A DsrE family protein from bacteria poses a mixed chemical problem. The site on it combines aliphatic side chains and an exposed loop backbone with lysines, glutamates and an arginine, so a binder has to cover nonpolar surface while accommodating charges of both signs. Here the binder is a helical miniprotein of 70 residues. All structures and outcomes below are model predictions, untested by experiment.

Target sequence: MKKLLLILLLISGVAFAGKEPKGGYAIVLQACNETNEGMARAVHALLYATELAEKGYAVVLIFDGAGTGWANELRKPENPLHKHYIKIKELGMVEEICDYCADSFDVKDNLPEQQKKLLVGDYEGHPSLVKWIEKGYQIIVL

Starting binder: QFELSEDEVRARMTEAGRVVFREAIKTKNDKLEDIAEDMFLFVHYNNGLTAEEVQKDLDYFMDQVEKVLQ

Structure prediction before any mutation:
């Protein structure tokens, strides 16, 4: 199994050689996880991320403001959006969790240690937007 | 040999990360999942590296995967 995984990886890399990403999108999810509207916005964030990733775009999902409440909830198997979230993670999506907002909304203490590496506060305690713009990413706010 | 562009080696990093992530989910292996996430983060955050430098980091991640699968 271990050698097979390594062999499959090497073969996949050779067959995949030469593909370049088309660009990037930063999807900022600000809607809370406790309302029907917030649920609908989170669904669209995941749908946009999926379509973009399937077309070869890089995607970062940024949990900001009340949207920080989604960060751990999407990783729970019982969450109705969990399968959508896993699909997008399999496509290589990365995440940022606003450090300041996670603290302000009492989310940070509930984050598993493994998620704490995703806390970002590189602009006044918040995720820098300009760093993504300077990488050529387009911004979607929900 | 070293004719791959930085972007082509980054694409290999992403594909390798996807394979590791799928295995992590199948086996419920949190260490593999963390490695896969770090591979994806590498692609999004690190710019300005040569193709050789990106390849060295890919080799490092694969060594970490092998250690977890021992």
């Amino acid at each position: 199994m271990k050698k097979l995984l390594l062999i499959l990886l090497l073969i996949s890399g050779v067959a995949f050689a030469g593909k370049e990403p088309k660009g990037g999108y930063a999807i900022v999810l600000q809607a809370c996880n406790e309302t029907n509207e917030g649920m609908a916005r989170a669904v669209h964030a995941l749908l946009y991320a999926t379509e973009l990733a399937e077309k070869g775009y890089a995607v970062v999902l940024i949990f900001d403001g009340a949207g920080t409440g989604w960060a751990n909830e999407l990783r729970k198997p019982e969450n109705p959006l969990h399968k959508h979230y896993i699909k997008i993670k399999e496509l290589g999506m990365v995440e940022e969790i606003c450090d300041y907002c996670a603290d302000s909304f009492d989310v940070k203490d509930n984050l598993p240690e493994q998620q704490k590496k995703l806390l970002v506060g590189d602009y006044e305690g918040h995720p820098s937007l300009v760093k993504w713009i300077e990488k050529g990413y387009q911004i979607i706010v929900l | 040999q070293f004719e791959l562009s930085e972007d082509e080696v980054r694409a290999r990093m992403t594909e390798a990360g996807r394979v590791v992530f799928r295995e992590a989910i199948k086996t419920k292996n949190d260490k593999l999942e963390d490695i896969a996430e770090d591979m994806f983060l590498f692609v999004h955050y690190n710019n300005g590296l040569t193709a050789e430098e990106v390849q060295k980091d890919l080799d490092y991640f694969m060594d970490q995967v092998e250690k977890v699968l021992q």

At the start, the binder's first helix lays R18, F21, R22 and I25 along target residues I86 to L91. Its second helix brings D34, E37 and D38 to the target's basic side chains, and F40, L41, H44 and Y45 to the surface around target G92, V94 and W132. Each variant is compared with the parent, the best design up to that point.

Binding after R18→M and D34→R is predicted to be much weaker. The variant has no reliable placement on the target. In the parent, R18 hydrogen-bonds to the backbone of target L91, and D34 forms a salt bridge with target K117. Methionine cannot donate that bond, and arginine would put like charges together, so either could be responsible.

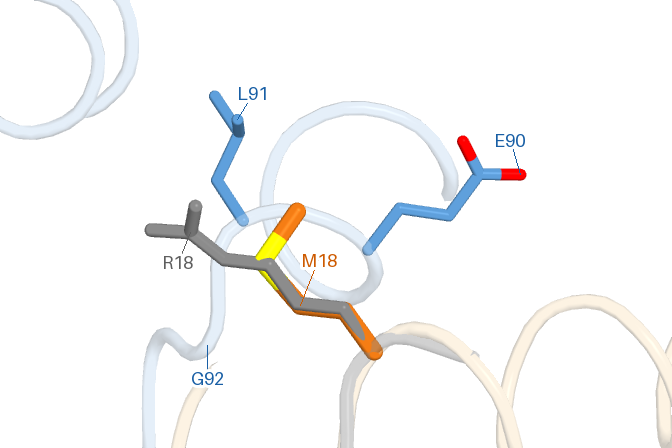
R18→M laid onto the parent's pose near target E90, L91 and G92, with the old side chain gray, the new one orange and the target's residues blue. Only one of the repeated predictions is pictured each time, with dashes for its possible hydrogen bonds; the description keeps to bonds found in a majority of the models.

With A11→E, R18→Y and F21→M, the binder is expected to bind less avidly. The pose shifts, and E11 only grazes target F16, on which the alanine rested. Y18 lies against target L91 and G92 without the backbone hydrogen bond, while M21 keeps target K89 but gives up I86 and E90. New nonpolar contacts from binder V19 and V20 apparently do not compensate.

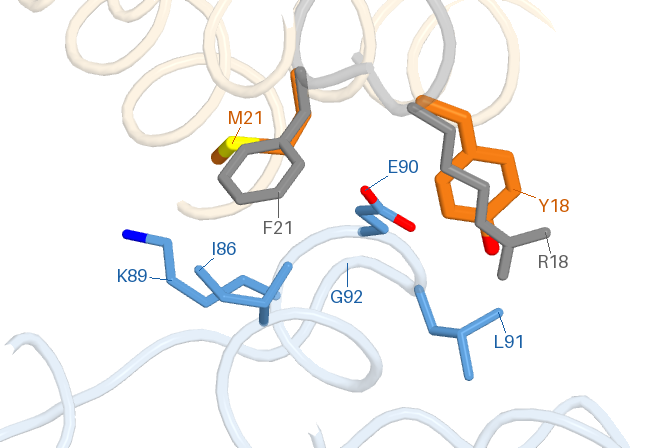
R18→Y and F21→M with target I86, K89, E90, L91 and G92.

The combination R18→M, H44→R and Y45→N is computed to be strongly unfavorable. No dependable pose emerges. The mutations disturb both helices at once: R18's bond to target L91, H44's contact with target V94 and W132, and Y45's hydrogen bond to target E96. Their shares cannot be separated here.

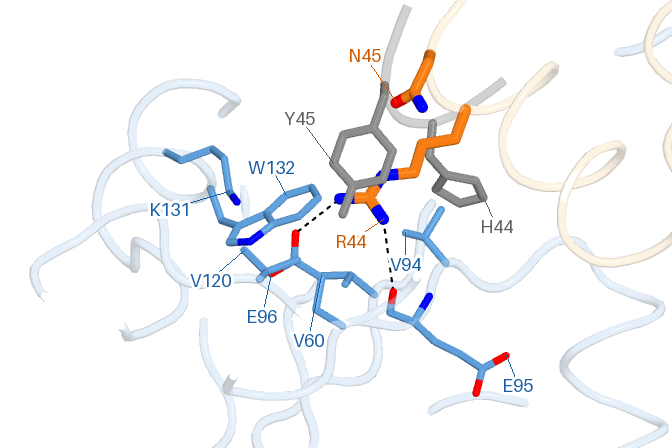
H44→R and Y45→N with target V60, V94, E96 and W132.

Carrying A11→G, R18→E and F40→E, the binder forms a predicted interaction far weaker than the parent's. Its position is unresolved, but the chemistry suggests why it suffers. Glycine tends to loosen a helix, and the new glutamates replace a backbone-bonding arginine and a ring resting on target G92, bringing negative charge near target E90 and E95.

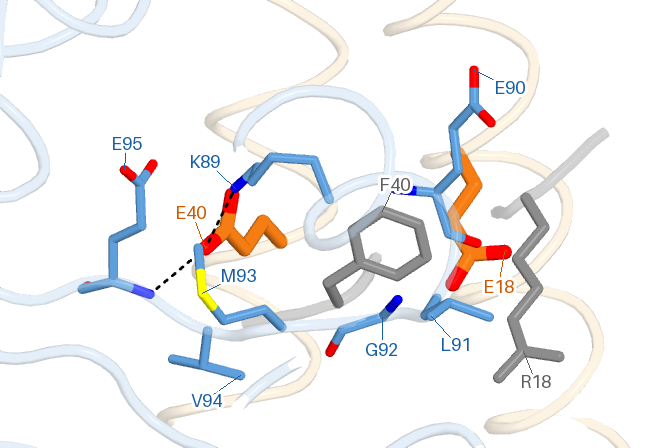
F40→E and R18→E beside target residues K89 to E95.

Modelled binding after R22→F, I25→V and H44→Y is much weaker. In the parent, R22 lies against target E90, I25 against I86, and H44 against V94 and W132. The variant cannot be placed with confidence. Losing a positive charge beside E90, shortening the side chain over I86 and enlarging the ring at 44 are all possible causes.

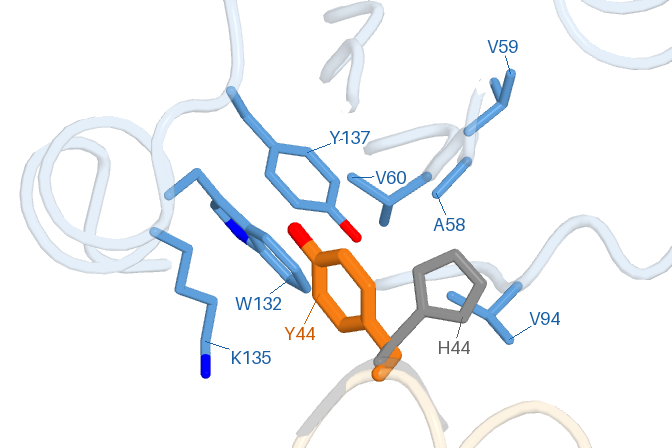
H44→Y laid onto the parent's pose near target V60, V94, W132 and Y137.

With E37→W and L69→I, the binder is predicted to bind far less avidly. No convincing complex results. L69, on the third helix, has no steady target contact in the parent, whereas E37 forms salt bridges with target R75, K89 and K117. A bulky neutral ring in that basic cluster is the likelier culprit.

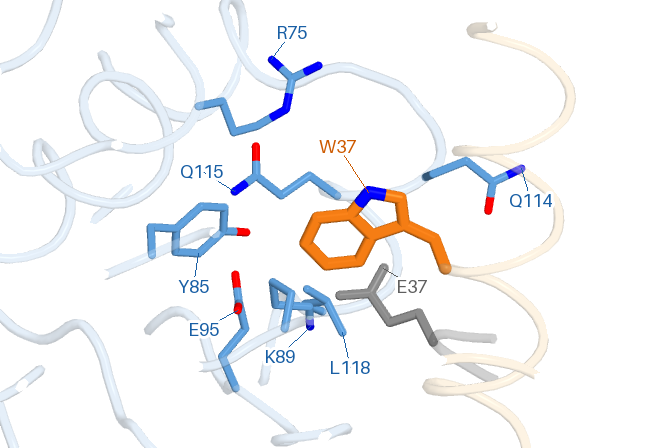
E37→W with target R75, K89, E95 and L118.

Together, E8→Q, E15→D and L41→V are unfavorable in the model. Positions 8 and 15 hardly engage the target before or after. L41 sits against target V94 and L118, but the shorter valine only brushes V94, which suggests that reach matters here. Binder E37 also loses its salt bridge to target K117, and H44 gains a hydrogen bond to target Y137.

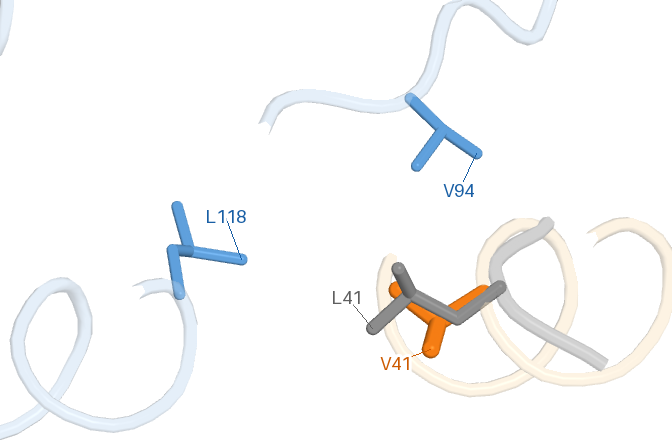
L41→V with target V94 and L118.

Carrying R18→Y and N47→T, the binder has a computed interaction much weaker than the parent's. It finds no settled pose. N47, in a loop, makes only glancing contact with target K135, so suspicion falls on the loss of R18's bond to the target backbone, although an effect on the binder's loop remains possible.

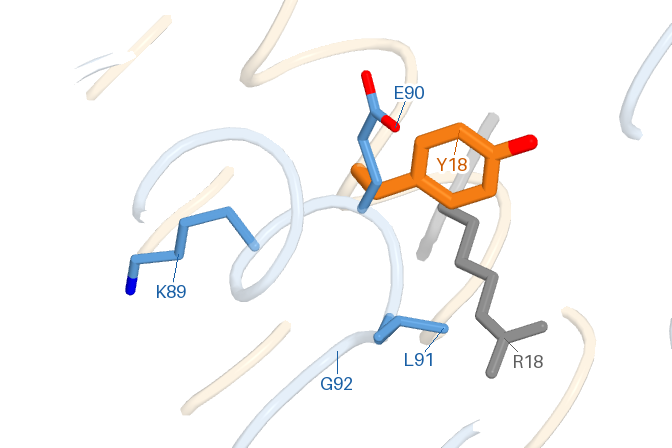
R18→Y with target K89, E90, L91 and G92.

Predicted binding after R18→L, V19→L and D34→R is far weaker. Again the model cannot place the binder reliably. V19 has no lasting target contact in the parent. Leucine at 18 could cover target L91 but cannot hydrogen-bond to it, and arginine at 34 would face target K117 with the same charge.

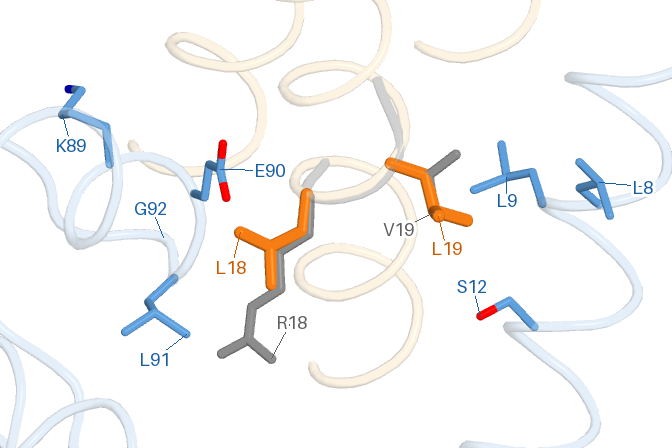
R18→L and V19→L laid onto the parent's pose near target L8, L9, E90 and L91.

With D7→R, R12→K and E37→Y, the binder is expected to bind much less avidly. There is no trustworthy pose to inspect. Arginine at 7 should relieve a like-charge pairing with target E20, and R12 is only marginally engaged. That leaves the loss of E37's salt bridges as the most plausible explanation.

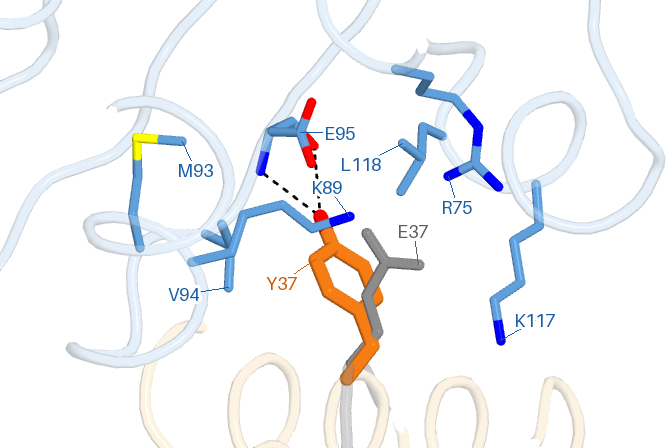
E37→Y with target R75, K89, K117 and L118.

The set R22→K, I25→Y and F40→Y is predicted to be favorable. K22 stays against target E90. Y25 keeps the contact with target I86 and adds a hydrogen bond to H82, while Y40 still covers target G92 and now bonds to the backbone of K89. Both tyrosines thus add a polar anchor without surrendering nonpolar contact, a likely source of the gain, though neither is tried alone. Binder E33 picks up a salt bridge with target R75 as E37 loses the one with K117. This variant becomes the parent.

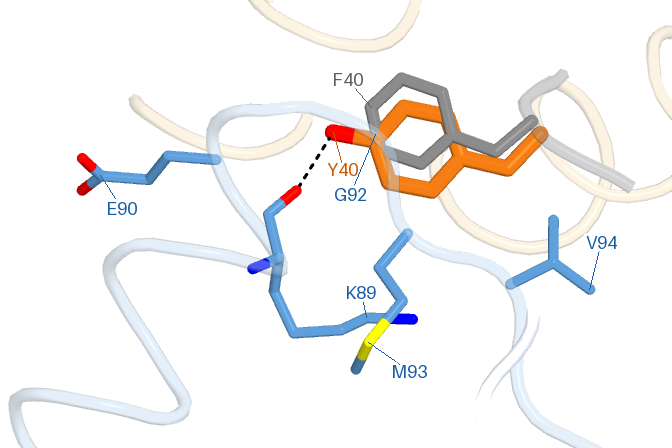
F40→Y with target K89, G92, M93 and V94.

Carrying E37→H and D38→E, the binder makes a modelled interaction far weaker than the new parent's. H37 touches target L118 but lacks the salt bridges to R75 and K89. E38 keeps its charge yet loses target K117, and binder L41 comes away from target L118. The second helix seems to lose much of its hold on the basic cluster.

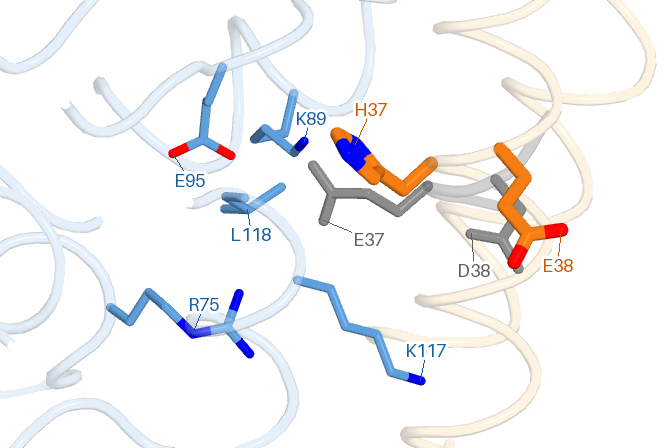
E37→H and D38→E with target R75, K89, K117 and L118.

Binding after E8→P, K22→E and D34→N is computed to be much weaker. N34 still hydrogen-bonds to target K117 and touches Q114, but cannot form a salt bridge. E22 leaves target E90, as like charges would. P8 makes no steady contact but may distort the first helix, where neighboring D7 and A11 lose contacts.

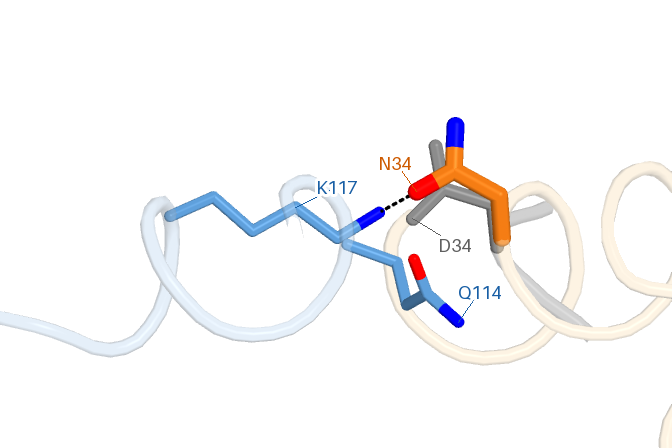
D34→N with target Q114 and K117.

With R18→E, K22→R and E66→H, the binder is predicted to bind far less avidly. Its placement is uncertain. Position 22 merely regains its starting residue, and E66 has no steady contact in the parent. The charge reversal at 18, which removes the donor to target L91 and puts an acid near E90, probably matters most.

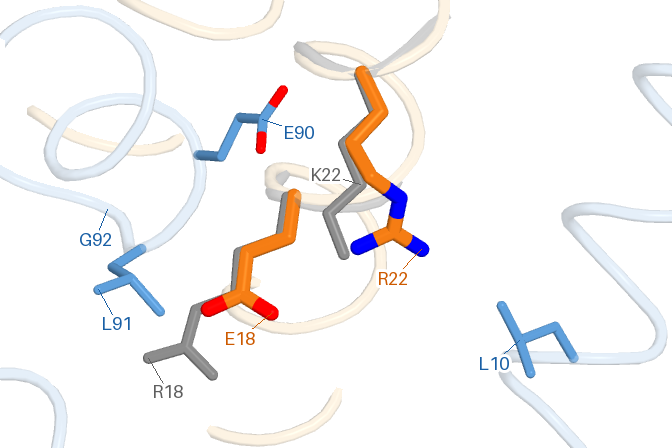
R18→E and K22→R laid onto the parent's pose near target L10, E90, L91 and G92.

In the model, R18→H, E23→L and D30→R are strongly unfavorable. H18 preserves both the contact with target L91 and the bond to its backbone, while L23 and R30 only skim target L8 and Q114. Binder Y25 loses its bond to target H82, and R12 and V19 slip off the target's N-terminal segment. The mutated residues' own contacts do not explain so large a drop.

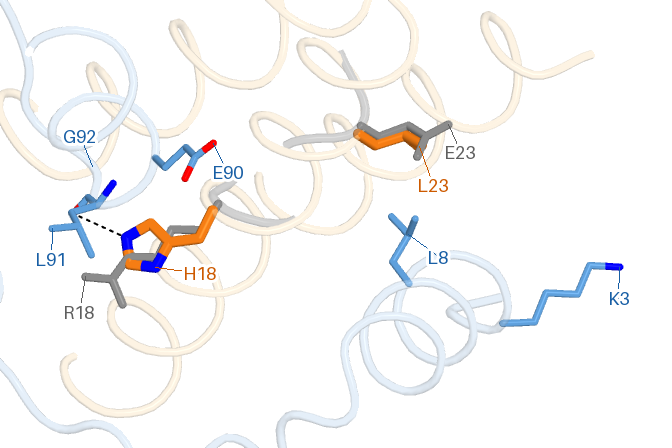
R18→H and E23→L with target K3, L8, E90 and L91.

Carrying H44→R and Y45→N, the binder forms a predicted interaction stronger than the parent's. The pose shifts. H44 touched target V94 and made a backbone hydrogen bond with K135; R44 instead lies across V60, V94 and W132 and bonds to the backbone of V94. Its long aliphatic stem and polar tip appear to suit this patch. N45 gives up the tyrosine's contacts with target E96 and W132, so those are dispensable in this setting. The same pair fared badly alongside R18→M, which casts suspicion on the methionine, although the parent differed then. Both mutations are carried forward.

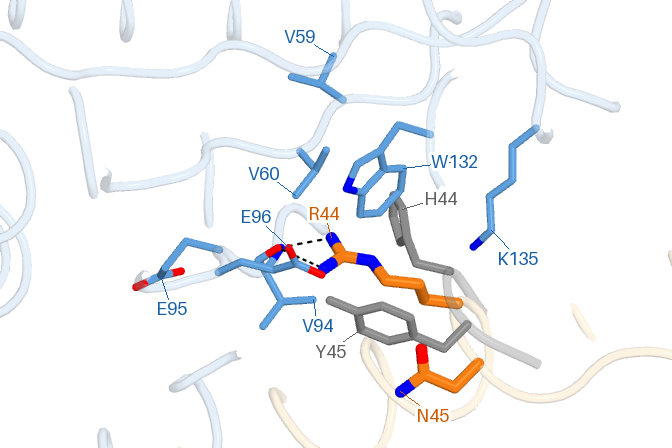
H44→R and Y45→N with target V59, V60, V94, E96, W132 and K135.

Binding after Y25→R and D38→E is expected to be weaker. R25 keeps the hydrogen bond to target H82 and the contact with I86, but lacks the ring's close fit against H82. E38 retains the salt bridge to target K117 and adds a bond to Q114. In the shifted pose, however, binder D34 loses its bonds to K117, so the longer acid may gain at its neighbor's expense.

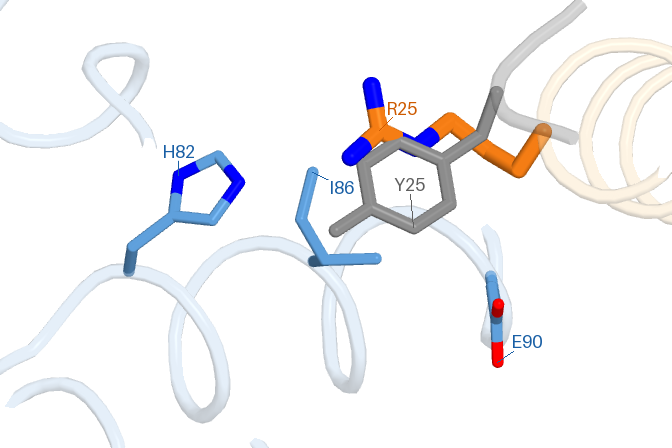
Y25→R with target H82, I86 and E90.

With R18→Q, V20→I and Y40→F, the binder is predicted to bind much less avidly. The pose moves, and Q18 bonds to the backbone of target L91, where this parent's arginine reaches that of E90. I20 makes no steady contact, and the valine made very little. F40 keeps target G92 but loses M93, V94 and the bond to the K89 backbone. The missing hydroxyl and the missing positive charge may both contribute.

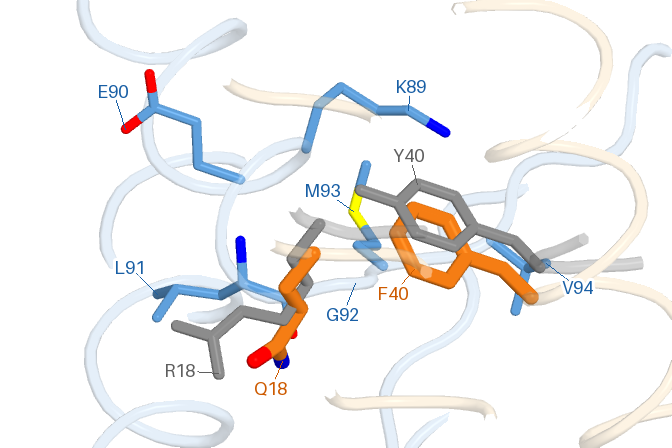
Y40→F and R18→Q beside target residues K89 to V94.

The best design overall carries R22→K, I25→Y, F40→Y, H44→R and Y45→N. Its interface is modelled with confidence, and it is predicted to bind far better than the starting binder.

Final binder: QFELSEDEVRARMTEAGRVVFKEAYKTKNDKLEDIAEDMYLFVRNNNGLTAEEVQKDLDYFMDQVEKVLQ

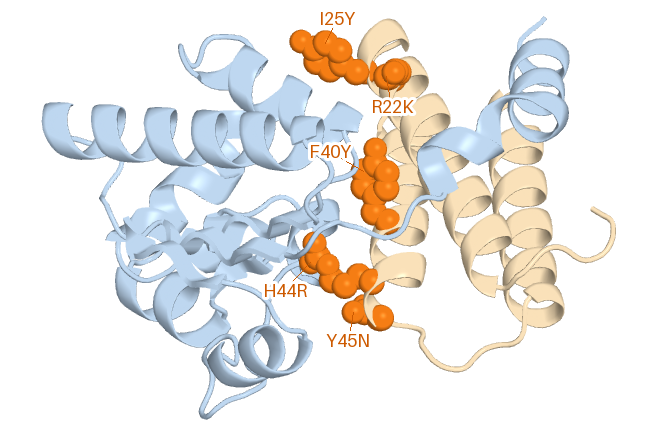
The whole final complex, with the target pale blue, the binder pale orange and the side chains that differ from the start as orange spheres.

The predictions favor side chains that cover the target's nonpolar surface while hydrogen-bonding to its backbone or a nearby polar group. On the binder, that means tyrosine at 25 against target H82 and I86, tyrosine at 40 along K89 to V94, and arginine at 44 across V60, V94 and W132. They also favor arginine at 18, beside target E90 and L91. Every variant replacing it fares worse, even those that keep a backbone hydrogen bond, so its length or charge may matter too. F21 and L41 supply nonpolar bulk, and position 22 suits a basic residue next to target E90.

The target's R75, K89 and K117 call for acids on the second helix, with glutamate at 37 and aspartate at 34 and 38. The predictions argue against aromatic rings at 37, neutralizing or reversing the charge at 34, lengthening 38, shortening 41, and placing acids at 18, 22 or 40. Because every variant combines mutations, each of these preferences is an inference, best supported at positions 18 and 37.